# Single replacements in a minibinder against an AbiEii/AbiGii toxin family nucleotidyl transferase

Target, a bacterial nucleotidyl transferase of the AbiEii/AbiGii toxin family: MNGSETCFAKLLTSLHLMDDLFQAFDKAGVRYLLIGGQAMRLFGMPRYSMDWDFLIPPRDAQNFSKLNDVLDAEFDVPLEMLGPNGENFVQTYQTRWGVLQFHLGIPGVPRFDAAESAGVIRQTENGTAVKCLSGPNLLAAKKAAARPQDQADIEFLMELQRLGKLT

Starting minibinder, 82 residues: MTLKEKIDALNELIIKVYKKFKDGKLTPKEALEEADKEFDKWAKKNGLDLDKDEELQILKIGVLVYVRVAVKDGDPDFFFQN

The two are predicted to dock like this:
């Protein structure tokens, strides 16, 4: 089995297992927004995405405590708040759920409280609620990054916006 | 069919069309036409009604956008980026 097939099989298993993590976040009252390629998939973009990207409030000590309680068994290094020189801006973990990345901010997206207020709830295939960045904020983030790999995502979100379907 | 199952099947469809393009069997325009036709064929085969299913219409937009960008840029790794 080649590396691409092994990668796909692992991704499919991770999506099933992720329901448990989302349910744990909900039970603990964690504040987060799903962003990135996995959010794009929930918006209907038929793309592959390996990592799970989360936006979280950068300086909410209670939220970090809740996150670290949920993630306690995965690593000895806790999630930490945004440092004065931008430390901890993106924190990456290899976990039983796959690669999780926690972002304390995203260029092009408003402060977390505003992004959270505009956020949308989508569902996994098993009906588990997932809090996602809004379509307009996801588009703004992609445009601010403007990487070559973002081109298809940008064009998709813009087409939905043109059709009045970007929520 | 779940959203995940649809996305996985449609990702395979995109890769197959792109492969024909890379092999020189399709022009960029023909790749888009093939993706359009193959999407409708896939939907019919699975008993899905494109005209009545907004989720399916959104998925078709994604398929056609992906193929258009992929054949313009010619980067095979485009489909597997995060």
């Amino acid at each position: 089995m080649n590396g691409s097939e092994t990668c796909f099989a692992k991704l499919l298993t991770s999506l099933h297992l992720m329901d448990d993590l989302f349910q744990a976040f909900d039970k603990a009252g964690v504040r987060y927004l799903l962003i990135g390629g996995q959010a794009m998939r929930l918006f209907g973009m038929p793309r592959y995405s390996m990592d799970w990207d989360f936006l979280i409030p950068p300086r909410d000590a209670q939220n970090f405590s809740k996150l670290n309680d949920v993630l306690d068994a995965e690593f000895d290094v806790p999630l930490e708040m945004l440092g004065p020189n931008g430390e901890n801006f993106v924190q990456t973990y290899q976990t039983r759920w796959g690669v999780l990345q926690f972002h304390l901010g995203i260029p092009g997206v408003p402060r977390f409280d505003a992004a959270e207020s505009a956020g949308v709830i989508r569902q996994t295939e098993n009906g588990t609620a997932v809090k996602c960045l809004s379509g307009p904020n996801l588009l703004a983030a992609k445009k601010a990054a403007a990487r070559p790999q973002d081109q298809a995502d940008i064009e998709f979100l813009m087409e939905l916006q043109r059709l009045g379907k970007l929520t | 069919m779940t959203l995940k199952e649809k996305i996985d099947a449609l990702n395979e469809l995109i890769i197959k069309v792109y492969k024909k393009f890379k092999d020189g069997k399709l022009t960029p325009k023909e790749a888009l036409e093939e993706a359009d036709k193959e999407f409708d064929k896939w939907a019919k085969k699975n008993g899905l009604d494109l005209d009545k299913d907004e989720e399916l219409q959104i998925l078709k937009i994604g398929v056609l956008v992906y193929v258009r960008v992929a054949v313009k840029d010619g980067d095979p790794d485009f489909f597997f980026q995060n």

The site had two main parts. A target loop running from Gly44 to Asp51 met the binder's first and third helices and its C-terminal tail, while a target helix carrying Ala152, Glu155 and Phe156 lay against the third helix. The binder's N-terminus also reached target Glu125.

All structures and binding effects described here came from prediction, and none was measured. Each candidate was compared with the parent sequence, meaning the best design up to that point.

## N11D

Asn11, in the binder's first helix, was hydrogen-bonded to the backbone of target Pro46. N11D was expected to lower affinity for the target and was dropped.

The complex could not be modelled reliably, so the new contacts were unknown. Aspartate may have been penalized for bringing a negative charge close to a backbone carbonyl.

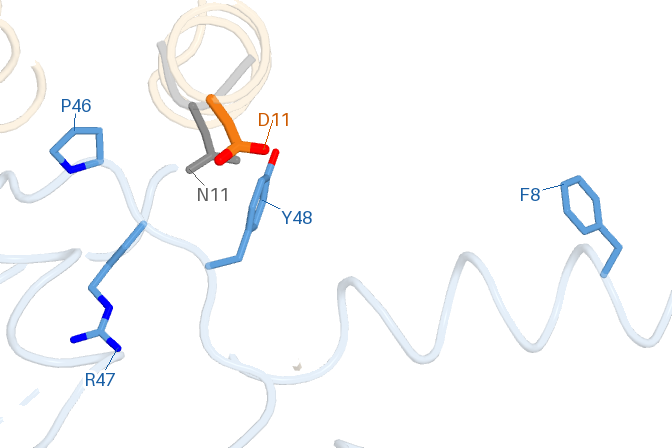
N11D near target Phe8, Pro46, Arg47 and Tyr48, with the old side chain in gray, the new one in orange and target residues in blue. Each close-up shows one of several predicted models, with close polar atoms joined by dashes; the description keeps to bonds found in a majority of the models.

## V65L

Val65, in the binder's third helix, rested against target Ala152, Glu155 and Phe156. Swapping in V65L was predicted to give a far weaker binder, and valine stayed.

No dependable binding geometry emerged. Leucine is also hydrophobic but reaches farther, which suggested that space between the two helices was limited.

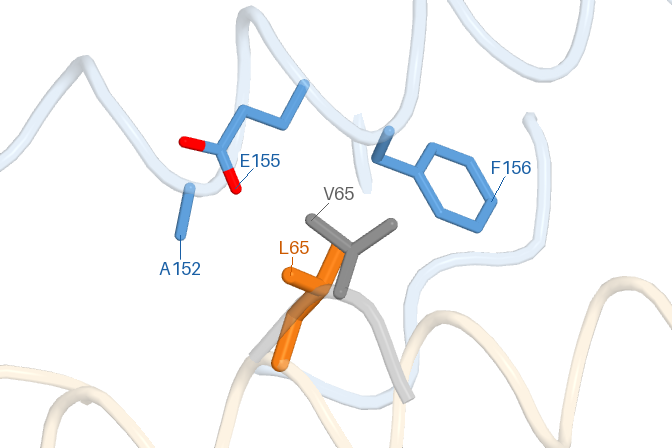
V65L beside target Ala152, Glu155 and Phe156.

## Q81S

Gln81, in the binder's tail, touched target Gln149 and used its backbone to hydrogen-bond with target Arg47. With Q81S engineered in, the target was predicted to find the binder an essentially unchanged partner, so the parent sequence was kept.

Ser81 still met Gln149, but the Arg47 bond disappeared, as did contacts from binder Lys4 to target Glu125 and binder Ile14 to target Pro46. The long glutamine side chain apparently contributed little.

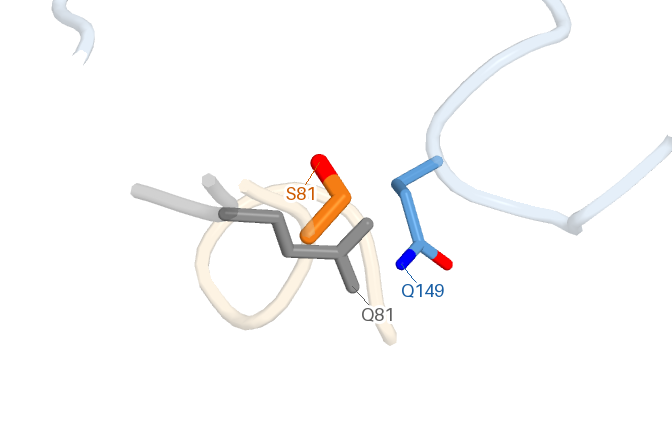
Q81S beside target Gln149, with the old binder laid onto the new pose.

## G62L

Gly62, in the binder's third helix, only grazed target Met45, Pro46 and Phe156. G62L came out far behind the parent sequence in the prediction and was discarded.

The candidate could not be placed on the target with confidence. Glycine's sparse contacts probably reflected a close approach between helix and target, with no room for a leucine.

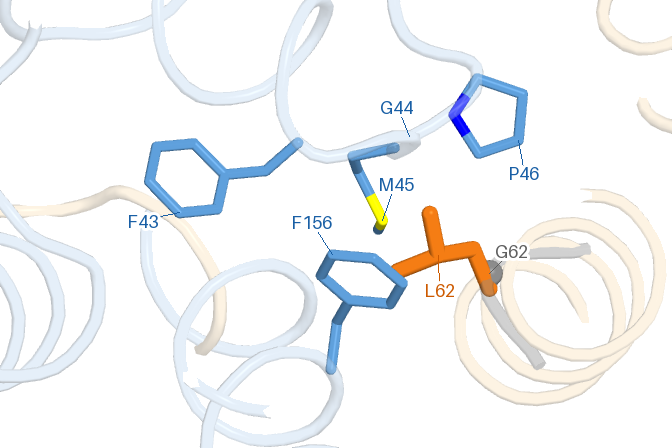
G62L laid onto the earlier design's pose, among target Phe43, Gly44, Met45, Pro46 and Phe156.

## N11Q

This replacement lengthened binder Asn11, the hydrogen-bond partner of the target Pro46 backbone, by one methylene. Relative to the parent sequence, N11Q was predicted to bind about the same and was not adopted.

Gln11 lost the bond and only brushed target Pro46, Arg47 and Tyr48. The bond thus seemed dispensable when a neutral amide remained, making charge the likelier problem with aspartate.

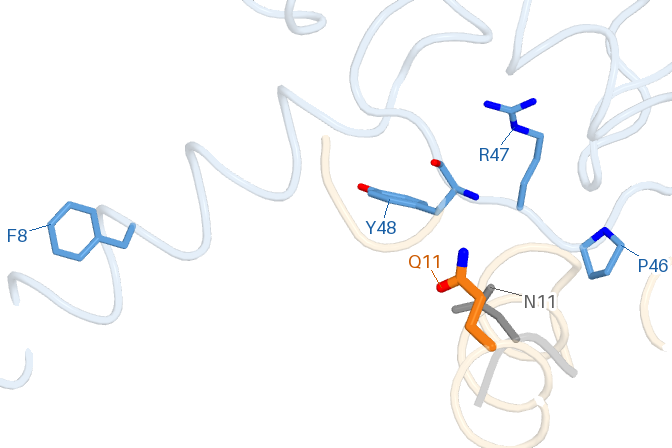
N11Q near target Phe8, Pro46, Arg47 and Tyr48.

## V65H

Histidine replaced binder Val65, which sat among target Ala152, Glu155 and Phe156. With V65H, the modelled association deteriorated sharply, and the parent sequence stood.

The resulting structure was too uncertain to read contacts from. Two larger side chains of different polarity had both fared badly here, pointing to size or shape as the constraint.

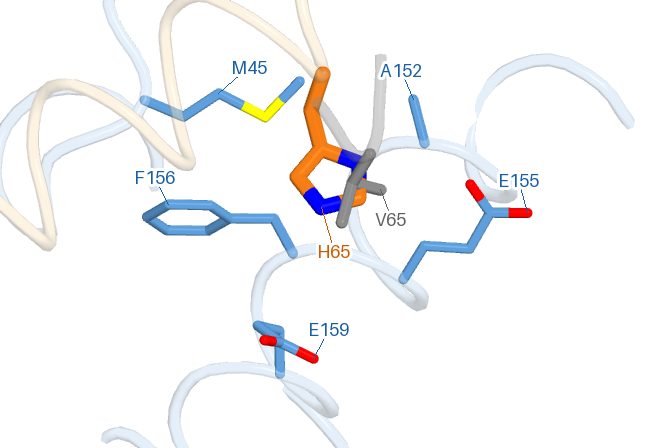
V65H among target Met45, Ala152, Glu155, Phe156 and Glu159.

## F79L

Phe79, in the binder's fourth helix, made marginal contact with target Tyr48. F79L was expected to raise affinity for the target and entered the parent sequence.

Leu79 touched Tyr48 just as lightly, so its own contacts did not explain the gain. Elsewhere, the backbone of binder Leu3 gained a hydrogen bond to target Glu125, binder Ile58 reached target Gly44, and binder Ile7 traded target Arg41 for Tyr48. The smaller residue may have let the binder settle differently.

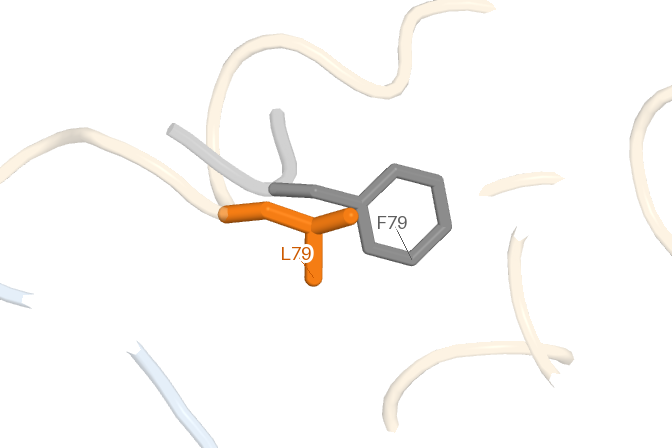
F79L, with no target residue close enough to be drawn.

## N11V on the F79L background

Binder Asn11 now lay against target Tyr48 as well as bonding to the Pro46 backbone. Swapping in N11V was predicted to leave a weaker binder, so asparagine was retained.

Val11 kept the Tyr48 contact, but its side chain could not hydrogen-bond. Binder Leu79 gained a backbone bond with Tyr48, while binder Leu3 lost its bond to target Glu125. Taken with the glutamine result, this suggested that a neutral polar group beside the target loop was useful in this background.

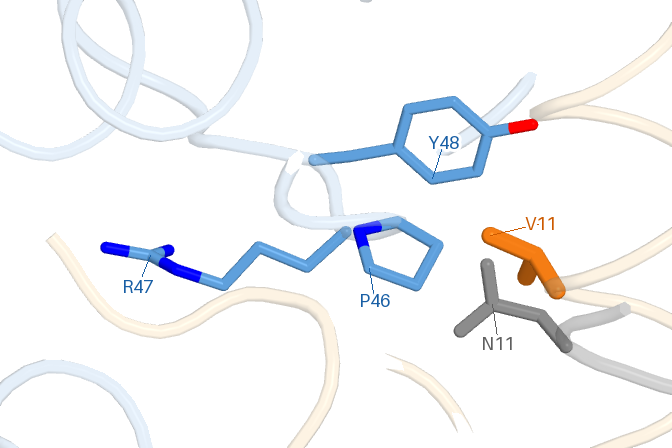
N11V beside target Pro46, Arg47 and Tyr48.

## F78Y

Phe78, in the binder's fourth helix, leaned on target Ala152. With F78Y built in, the target was predicted to find the binder a looser partner, and the candidate was set aside.

Tyr78 left Ala152 and only skimmed target Gln149. Hydrogen bonds from binder Leu3 to target Glu125 and binder Asp8 to target Tyr48 also vanished. The added hydroxyl may have displaced the ring from a nonpolar contact and shifted the binder.

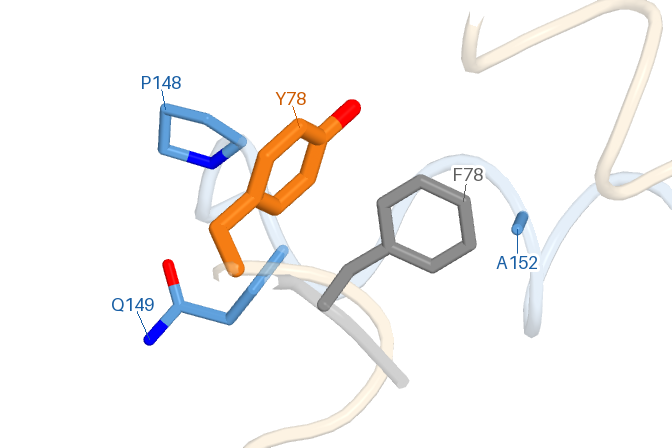
F78Y near target Pro148, Gln149 and Ala152.

## L59Y

Leu59, in the binder's third helix, contacted target Pro46. L59Y was computed to fall behind the parent sequence and was not carried forward.

Tyr59 met target Gly44 instead. In the binder's first helix, Ile7 and Asp8 lost target Tyr48, and Asn11 lost its bond to Pro46. The bulkier ring probably disturbed the fit of that helix against the loop.

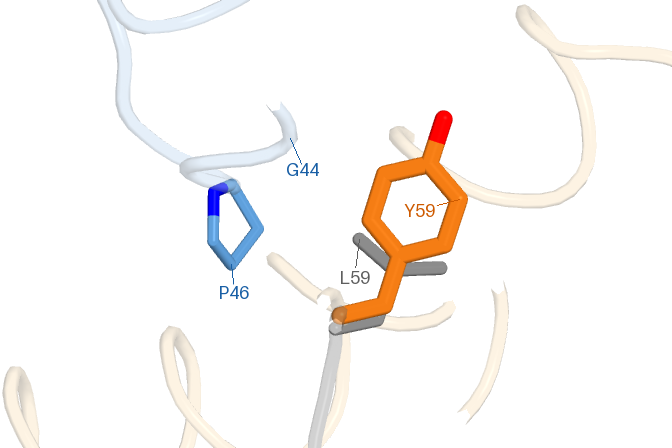
L59Y beside target Gly44 and Pro46.

## I58S

Ile58, in the binder's third helix, nestled against target Gly44, Phe156 and Leu160. Relative to the parent sequence, I58S was predicted to bind worse, and isoleucine stayed.

Ser58 scarcely reached those residues, and target Lys165 exchanged a salt bridge with binder Glu54 for a hydrogen bond with binder Gln57. A small polar side chain likely left the hydrophobic patch poorly covered.

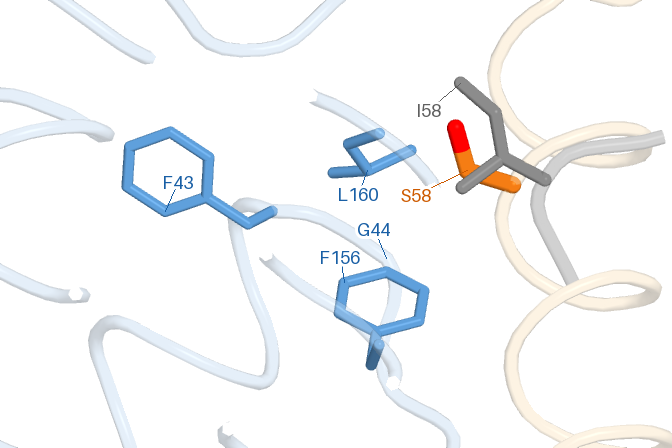
I58S among target Phe43, Gly44, Phe156 and Leu160.

## K4S

Lys4, near the start of the binder's first helix, had only a glancing contact with target Glu125. With K4S, the modelled association improved, and this candidate became the parent sequence.

Ser4 hydrogen-bonded to Glu125 through both its backbone and its hydroxyl. The first turn of a helix has free backbone NH groups that suit a carboxylate, and a short hydroxyl beside them plausibly held it better than a flexible lysine, despite the lost positive charge.

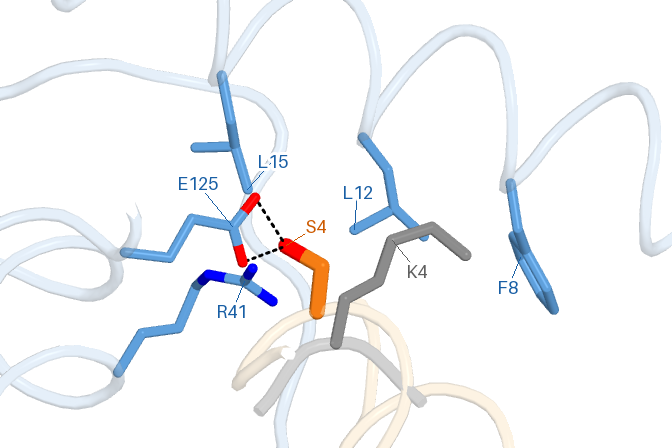
K4S near target Phe8, Leu12, Leu15, Arg41 and Glu125.

## L10V

Leu10, in the binder's first helix, lay just within reach of target Pro46. L10V was predicted to offer the target a roughly unchanged partner and was not taken up.

Val10 made fuller contact with Pro46 despite being shorter. Either that contact was worth little, or valine's lower helix propensity offset it.

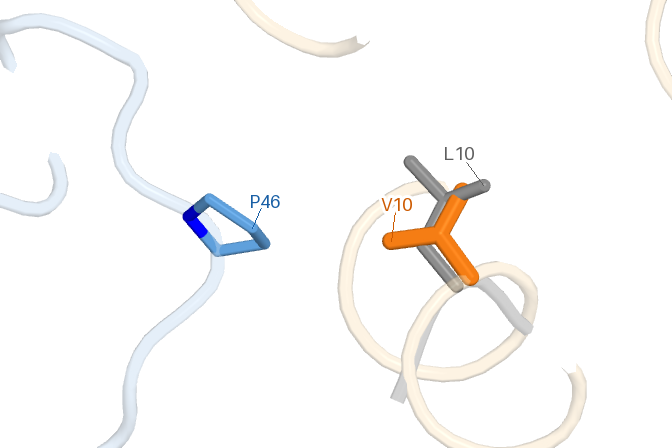
L10V beside target Pro46.

## Y66N

Tyr66, in the binder's third helix, spread across target Met45, Pro46, Arg47 and Ala152. Y66N came out ahead of the parent sequence in the prediction and was carried forward.

Asn66 kept the Met45 contact and hydrogen-bonded to the Pro46 backbone. Binder Ser4 and Asp8 turned to target Arg41, giving up side-chain bonds to target Glu125 and Tyr48. A compact amide satisfying the loop backbone seemed more useful than broad aromatic contact, although the changes in the first helix may also have contributed.

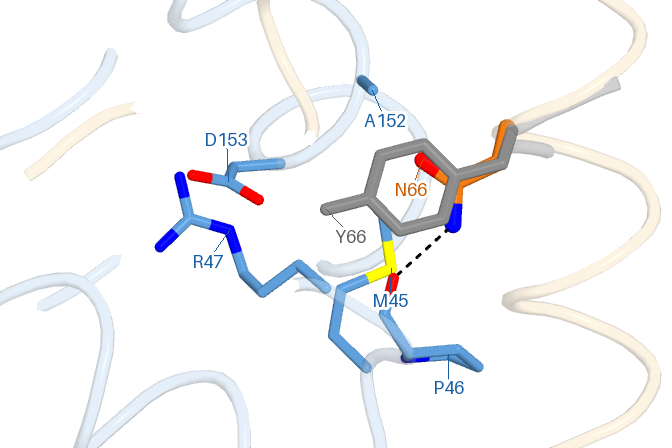
Y66N among target Met45, Pro46, Arg47, Ala152 and Asp153.

## N11V on the K4S+Y66N+F79L background

Binder Asn11 now touched target Pro46, Arg47 and Tyr48, and its hydrogen bond had moved to the Arg47 backbone. Relative to this parent sequence, N11V was predicted to bind better and was kept.

Val11 rested on Tyr48, while binder Ser4 and Asp8 left target Arg41 and regained their bonds to target Glu125 and Tyr48. The same replacement had been unfavorable earlier. Possibly Asn66 had taken over the polar role at Pro46, freeing position 11 to be hydrophobic. K4S had also entered in between, however, so the reversal could not be assigned to Y66N alone.

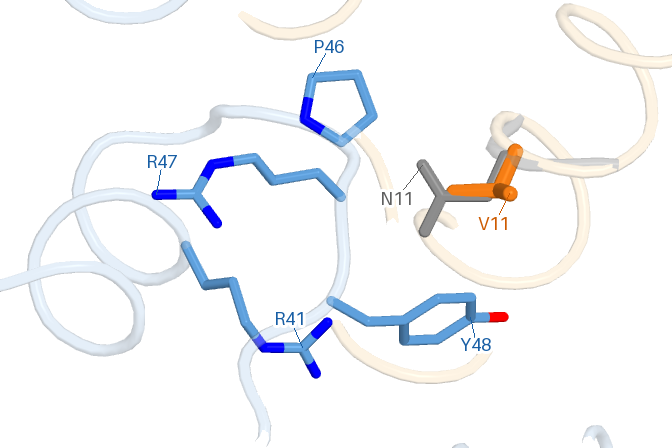
N11V next to target Arg41, Pro46, Arg47 and Tyr48.

## N66K

Binder Asn66 touched target Met45 and bonded to the Pro46 backbone. With N66K, the computed association deteriorated greatly, and asparagine remained.

Lys66 kept Met45 but lost the hydrogen bond. Binder Val11 and Ile14 gained loop contacts, but binder Phe78 came off target Gln149 and Ala152, and binder Asp8 lost its bond to target Tyr48. Tyrosine had also lacked the Pro46 bond, so a long, positively charged side chain near target Arg47 may have carried a further cost.

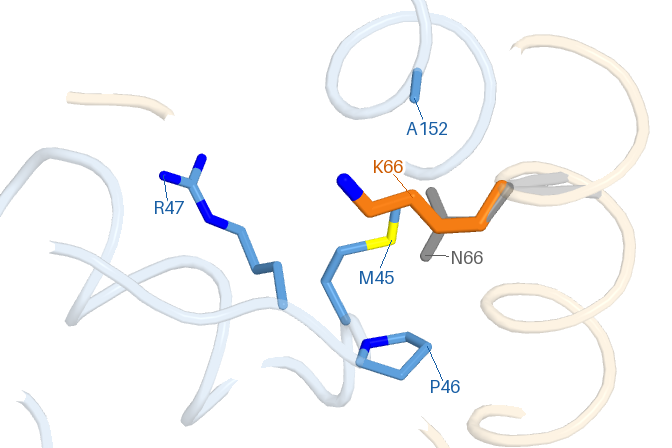
N66K among target Met45, Pro46, Arg47 and Ala152.

## K4S+N11V+Y66N+F79L

The best design combined these four replacements and was predicted to bind far better than the start, with a confidently modelled interface.

Final sequence: MTLSEKIDALVELIIKVYKKFKDGKLTPKEALEEADKEFDKWAKKNGLDLDKDEELQILKIGVLVNVRVAVKDGDPDFLFQN

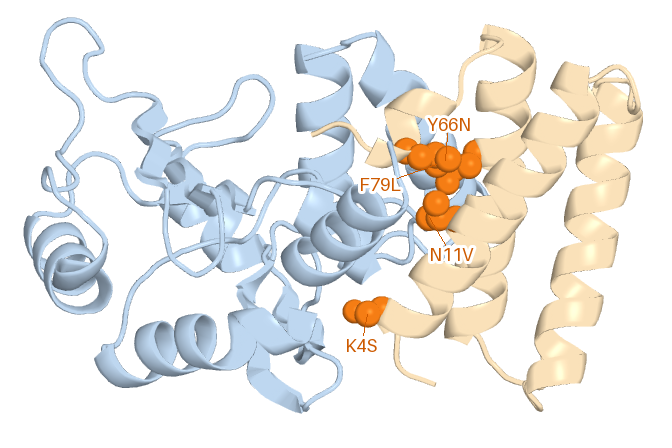
The whole final complex, with the target in pale blue, the binder in pale orange and the side chains that differ from the start as orange spheres.

## What the predictions favored against this target

The binder's third helix appeared to carry the core of the interface. The predictions favored a hydrophobic Ile58 against target Phe156 and Leu160, leucine over tyrosine at 59, glycine at 62 and a compact Val65. Added bulk at 62 or 65 was among the costliest changes. Salt bridges from binder Glu54 to target Lys165 and binder Arg68 to target Glu155 flanked this core, though neither position was varied.

At the target loop, the models preferred a short, neutral hydrogen-bond donor, binder Asn66, facing the Pro46 backbone. Valine at binder position 11 was favored against target Tyr48 only once Ser4 and Asn66 were present, and a neutral amide suited it before then. Aspartate at 11 and especially lysine at 66 were replacements to avoid.

Toward the binder's ends, the predictions favored a small hydroxyl at position 4 for target Glu125, phenylalanine over tyrosine at 78 for target Ala152, and leucine over phenylalanine at 79. Positions 10 and 81 tolerated the smaller residues tried there.